Target, a WIYLD domain-containing protein from Andropogoneae: MPARRPRKGNRRIDAAIDHFGAMGYAARDIRAVVADLLKVYGGPGPDVWRVLEEGSYELVQNRIFEIEEEEKQKQDQQLLLEYHQQQDGQQVEDEPPQVG

Starting binder, a nanobody (VHH): QVQLQESGGGLVQAGGSLRLSCAASGRTSSILVMGWFRQAPGKEREFVTAIFLDDDTPNYADSVKGRFTISRDNAKNTAYLQMNSLKPEDTAVYYCAGKSSFGNVYSGRYDYWGQGTQVTVSS

Structure prediction before any mutation:
């Protein structure tokens, strides 16, 4: 009895990973974004994949931007919390990562 | 939660080579990317290179392509930066960085930073 191979899902996911990897995104992150979108749109059928692939992965890219904005907001909120905690006279020591 | 420690910096003549190491300890399983940044006096910290830990795919700044090579030893939780054909403009403090958060390696935020190691390239 031949096992069903997920070649179509693997191949299409691999293409998405290659596309966004060239932009600097990790494969684990891209797998998670795509998996979430596939679930939202009804699963990994060929019709849903066509939607995700449309416009050079426009839907996926938009979701990536949303997540990046959410992460920035979480980090800003965490820095604000740490700042308020330090206002009680505790020593302030700040080593934030700095990228351009 | 994660500590990064650089080593291997020093003084080298132009045209020479150095190999930097970055040892990671603590909760290293959450790290998706390890990379190197550098900061010269009076300049902003800039991206040098990074490697995706899941498939070892490297990324390089244009200014170092062909001269620098990033690699790692998964068993030792250590990333390496082989720097060849060094130039005086490569003089900087080099920082190892680790990324657990979502975002690209170039403009995204890195969550963990080493204390830096000085690389000085004399002419």

The site comprised the target's G24–A26 loop and helical residues including A27, R28, D29, V33, I64, I67, E68 and Q75. The nanobody, numbered sequentially along its chain, met it with all three binding loops, CDR1 to CDR3. Every structure and every gain or loss described here was computed, not measured. Each design was made from, and compared with, the current lead, initially the starting nanobody.

## Design 1

For binding to the target, S101T with N104R was predicted to be very harmful. Both lay in CDR3, where S101 had grazed target D29 and N104 had packed against target G24 and Y25. The variant had no reliable pose, perhaps because arginine was too long to lie against that loop.

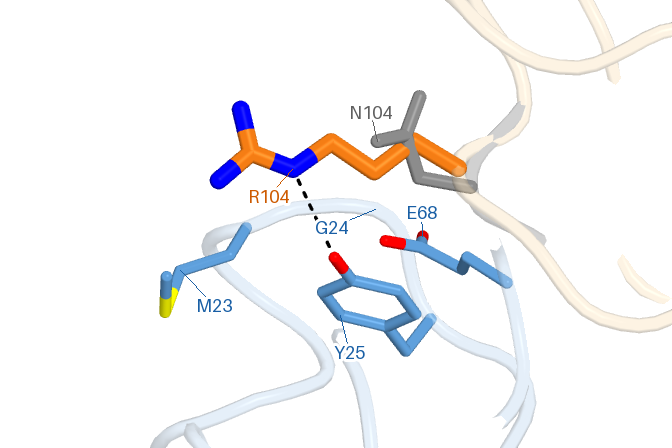
N104R near target M23, G24, Y25 and E68, with the old side chain gray, the new one orange and target residues blue. The close-ups each come from a single predicted structure, whose polar contacts are dashed; some don't hold up in repeat predictions, and the text doesn't count them.

## Design 2

With F102M and Y110W, both in CDR3, predicted engagement faded sharply. F102 had rested on target D29, V33, I64, I67 and E68, whereas Y110 had no steady contact. No dependable pose emerged; flexible methionine may have covered this partly hydrophobic patch less well than a flat ring.

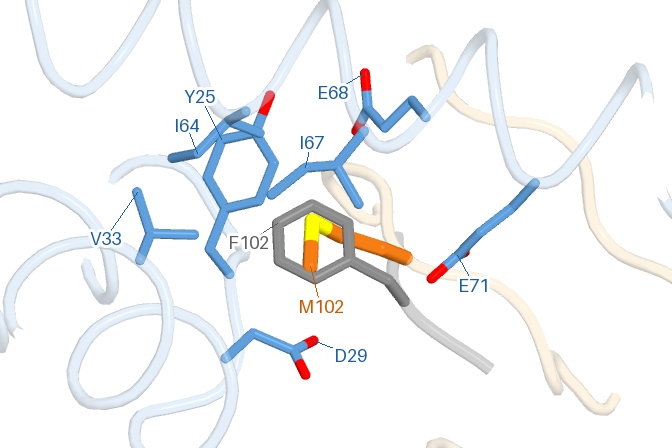
F102M near target D29, V33, I64, I67 and E68.

## Design 3

In the F102M, Y106M variant, modelled binding was much weaker than in the current lead. CDR3 gave up both the F102 ring and the tyrosine that had packed on target G24, and the pose was uncertain. Suspicion fell on the recurring F102M, although it was never tested alone.

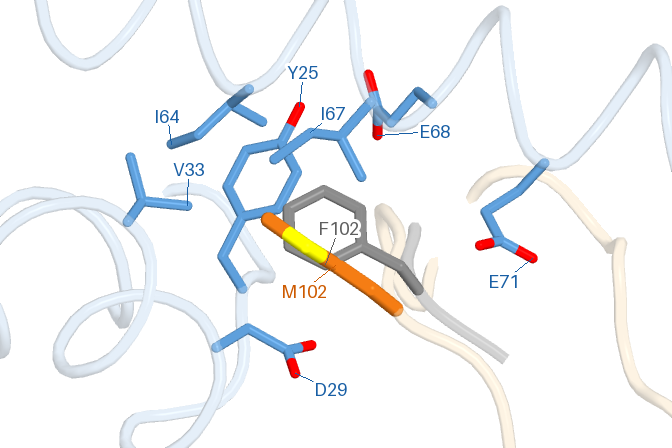
F102M beside target Y25, V33, I64 and I67.

## Design 4

The short version for G103M with N104L was a predicted loss of binding. In CDR3, G103 had brushed target G24, Y25, D29 and E68, so a side chain there may have lacked room, while leucine removed the polar amide at 104. The complex could not be modelled reliably.

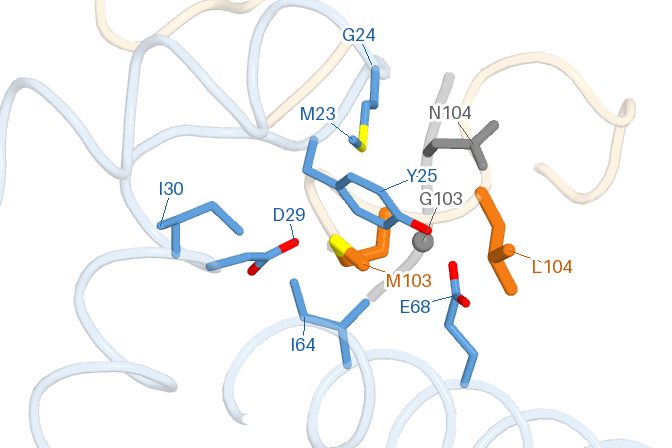
G103M and N104L laid onto the earlier design's pose, near target G24, Y25, D29 and E68.

## Design 5

N104R and G108L made predicted binding weaker, leaving no trustworthy pose. G108, also in CDR3, had made no lasting contact, so the simpler inference was that arginine disturbed the packing of position 104 on target G24 and Y25.

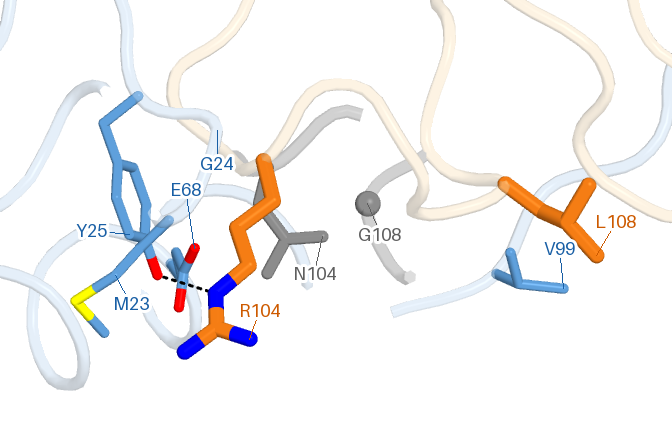
N104R and G108L, shown with target M23, G24, Y25 and E68.

## Design 6

For binding, S29E, G103K and V105P together were predicted to be highly detrimental. No credible pose remained. Binder S29, in CDR1, had made no steady contact, but V105, in CDR3, had shared a backbone hydrogen bond with target G24. Proline has no backbone NH to donate, and lysine may have crowded position 103.

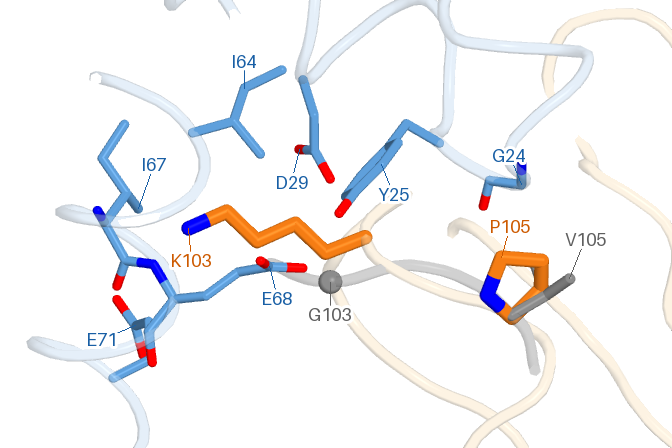
G103K and V105P laid onto the earlier design's pose, near target G24, Y25, D29 and E68.

## Design 7

With L32N and D55L, predicted engagement intensified, and this design became the current lead. In CDR1, N32 packed on target R28 as leucine had. In CDR2, L55 met target A27, a nonpolar partner with which aspartate had made no steady contact. CDR3 also gained hydrogen bonds, from the S100 backbone to target R28, the G103 backbone to target D29, and N104 to the backbone of target M23. The binder may have seated better overall, though neither replacement could be credited alone.

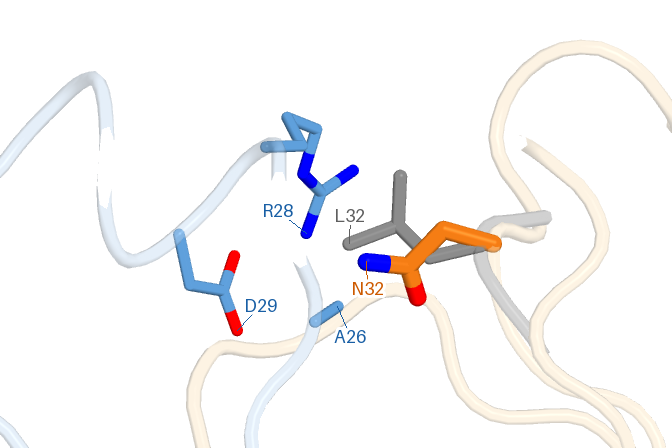
L32N near target A26, R28 and D29.

## Design 8

In the N32A, N104T variant, computed binding was far weaker than in the current lead, and the pose was unresolved. N32 had packed on target R28. Besides its packing, N104 had hydrogen-bonded to the backbone of target M23 and, through its own backbone, to target E68. Shorter, branched threonine may have fitted that arrangement poorly.

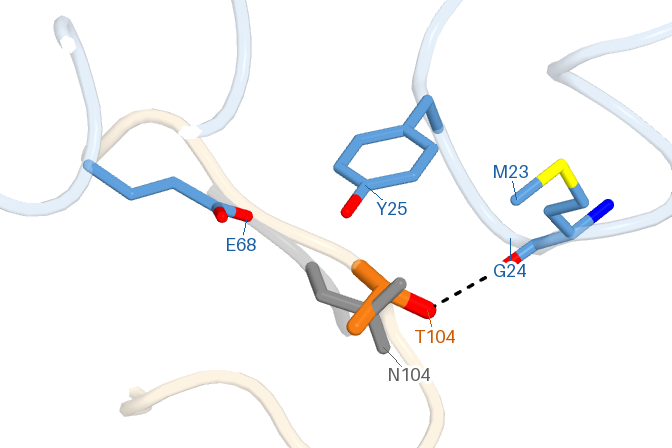
N104T near target M23, G24, Y25 and E68.

## Design 9

The short version for V33A, S101T and G108L was much poorer predicted binding. Binder positions 33 (CDR1) and 108 had no steady contact before or after. S101, however, had hydrogen-bonded to target Q75, whereas threonine only skimmed target E71 and Q75, and G103 lost its bond to target D29. The extra methyl group may have nudged CDR3 out of position.

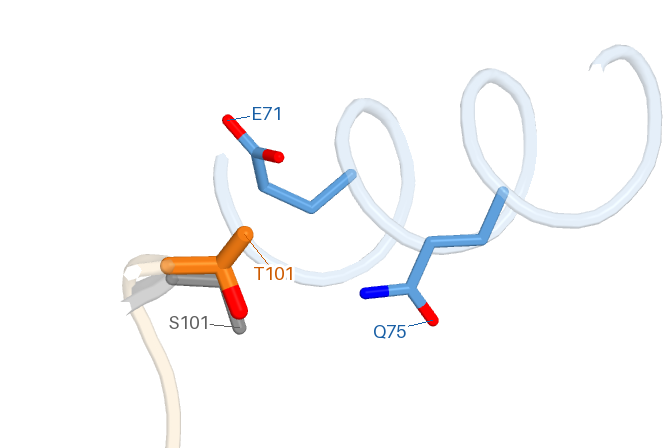
S101T near target E71 and Q75.

## Design 10

F52W, L55D and S101T made predicted binding far weaker, with no convincing pose. In CDR2, F52 had lain against target G24, Y25 and A26, where tryptophan was possibly too large. The other replacements removed the leucine that met target A27 and the serine that bonded to target Q75.

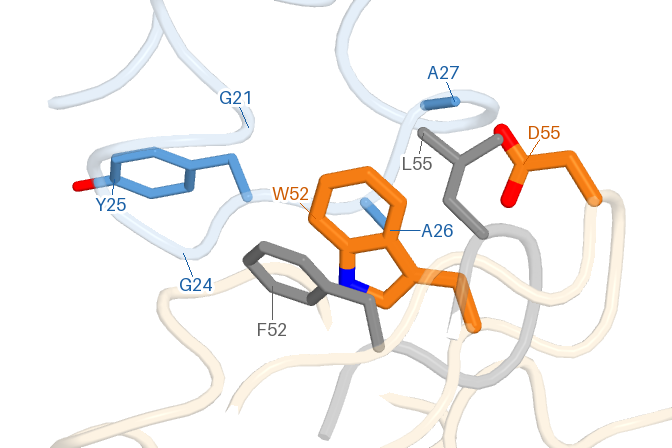
F52W and L55D near target G24, Y25, A26 and A27.

## Design 11

For binding, F52S with S100A was predicted to be beneficial, and both were carried forward. In CDR3, A100 kept the backbone hydrogen bond to target R28, which needed no hydroxyl. S52 retained only the packing on target A26, but D54 now packed on target A27 and bonded to its backbone, while L55 reached target I17. Removing the ring plausibly let CDR2 settle closer.

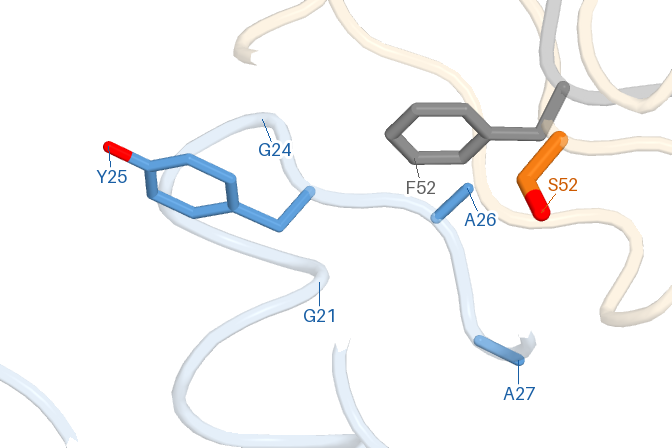
F52S near target G24, Y25, A26 and A27.

## Design 12

With N32A, L55S and P58T, predicted engagement grew, giving a new current lead. A32 still packed on target R28, which suggested that N104T had been the greater liability in design 8. In CDR2, S55 only grazed target I17 and A27, and position 58 had no steady contact as either residue. D54 exchanged its hydrogen bonds to the backbone of target A27 and R28 for a salt bridge with target R31. That charge pairing may have outweighed the lost leucine packing, but no single replacement could be credited.

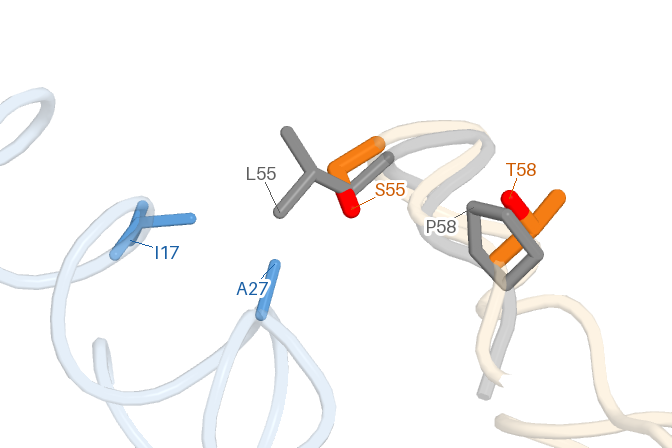
L55S and P58T, shown with target I17 and A27.

## Design 13

In the S52W, N104T variant, modelled binding was much weaker than in the current lead. There, S52 had packed on target A26 and hydrogen-bonded to the backbone of target A27. Both sides of the target loop thus lost a snug polar partner, a possible reason why no reliable pose was found.

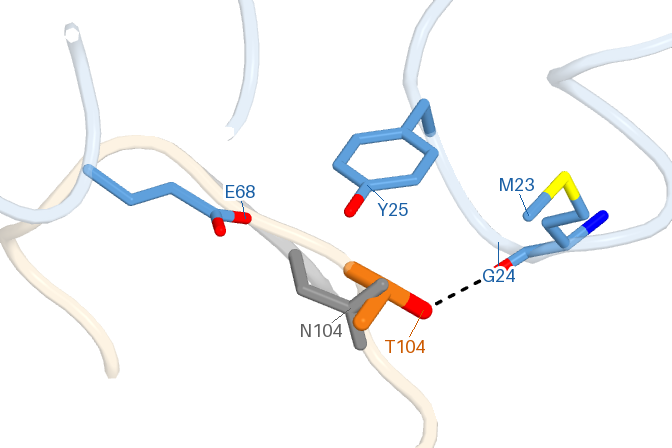
N104T beside target M23, G24, Y25 and E68.

## Design 14

The short version for S52W with G108L was a large predicted loss. The pose was uncertain even with N104 intact. As G108 had no steady contact, the bulk of tryptophan beside target A26 and A27 seemed the likelier cause.

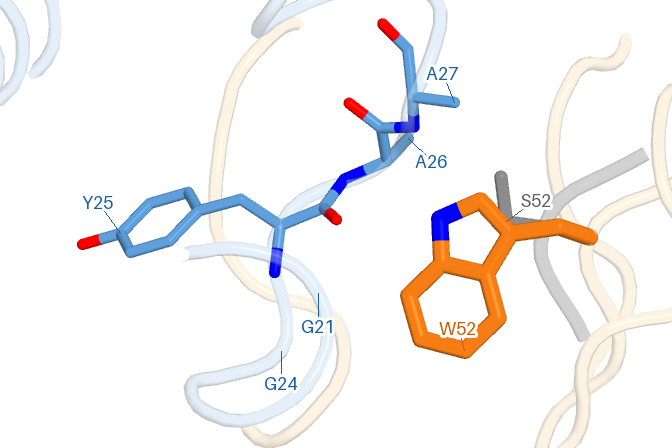
S52W near target G24, Y25, A26 and A27.

## Design 15

I31L, S52W and N104T made predicted binding far weaker, and the pose shifted. Binder position 31, in CDR1, still had no steady contact. W52 packed on target Y25 and A26 without serine's hydrogen bond, while T104 kept its hydrogen bonds but left target G24. D54 gained a salt bridge with target R28, and Y106 met target M23. These gains apparently did not offset the loss of the S30 backbone bond and A32 packing at target R28, and of D54 packing on target A27.

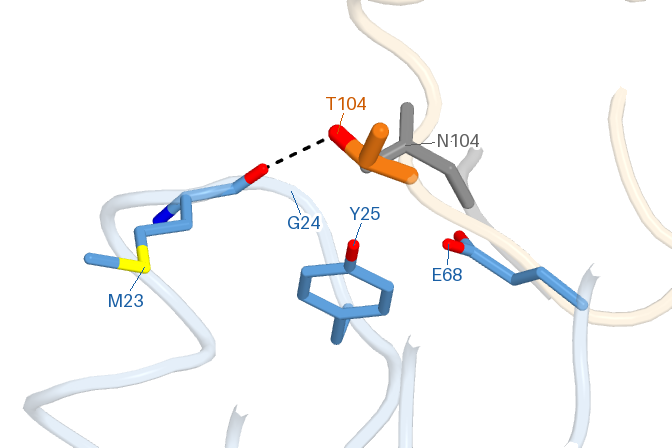
N104T shown with target M23, G24, Y25 and E68.

## Design 16

For binding, S52W, S101T and N104T together were predicted to be very damaging. The pose shifted, with W52 making the same contacts as in design 15 and the same gains and losses elsewhere. T101 lost serine's light touch on target R28 and D29, and T104 lost the backbone bond to target E68. Tryptophan may again have pushed CDR1 and CDR2 out of place.

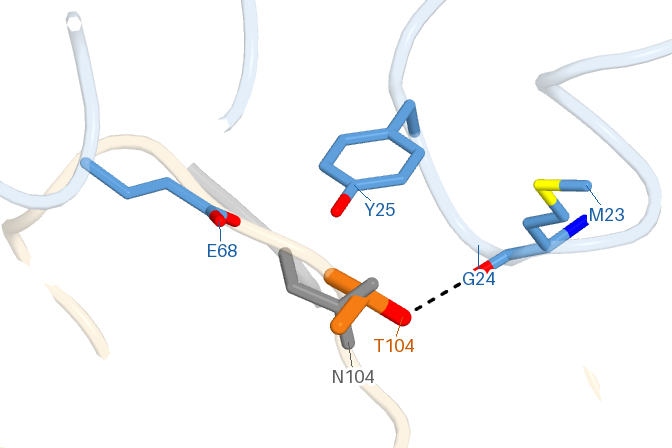
N104T and the nearby target residues M23, G24, Y25 and E68.

## Design 17

With I31L and S52W, predicted engagement fell steeply, and no dependable pose was obtained. I31 had made no steady contact and its replacement was conservative, which again implicated tryptophan and the loss of serine's bond to target A27.

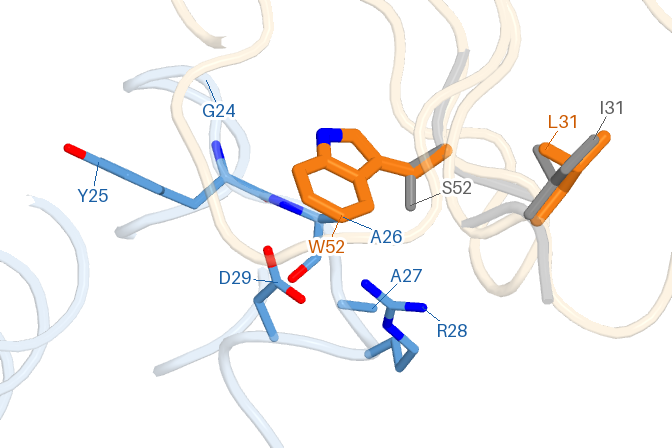
S52W and I31L laid onto the earlier design's pose, near target Y25, A26, A27 and R28.

## What the predictions favored

Design 12 was the best overall, with a confidently modelled interface and far stronger predicted binding than the starting nanobody. It carried L32A, F52S, D55S, P58T and S100A.

Its sequence was: QVQLQESGGGLVQAGGSLRLSCAASGRTSSIAVMGWFRQAPGKEREFVTAISLDSDTTNYADSVKGRFTISRDNAKNTAYLQMNSLKPEDTAVYYCAGKASFGNVYSGRYDYWGQGTQVTVSS

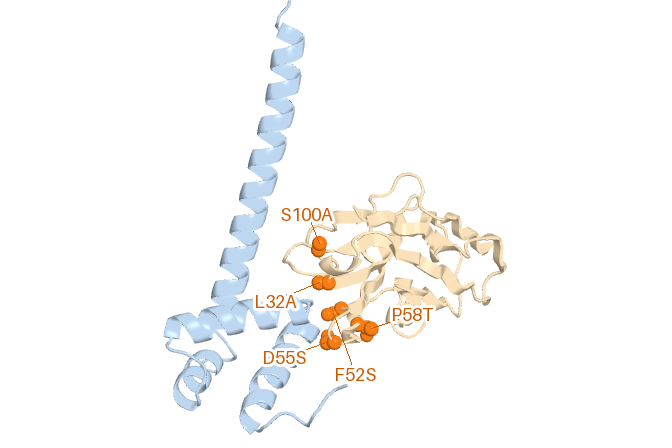
The final complex, with the target pale blue, the binder pale orange and side chains that differ from the start as orange spheres.

Because replacements always came in groups, the preferences at individual positions remained inferences. In CDR3, the predictions favored an aromatic F102 on the patch around target V33, I64 and I67, a glycine at 103 bonding to target D29, and asparagine at 104 against the target's M23–Y25 stretch. V105 and Y106 covered target G24, and R109 packed on target Q75.

Elsewhere, they favored a small, polar residue at 52 beside target A26 and A27, and an acidic D54 facing target R31, with T57 and N59 meeting target G21. Alanine sufficed at 32 and 100, where side-chain packing and a backbone bond, respectively, joined the S30 backbone in holding target R28.

The predictions argued against tryptophan at 52, methionine at 102, threonine at 101, long side chains at 103, and arginine, leucine or threonine at 104, with thinner evidence against proline at 105. Overall, this target appeared to want one aromatic anchor and otherwise compact residues that let the binder's loops approach closely enough to form backbone hydrogen bonds.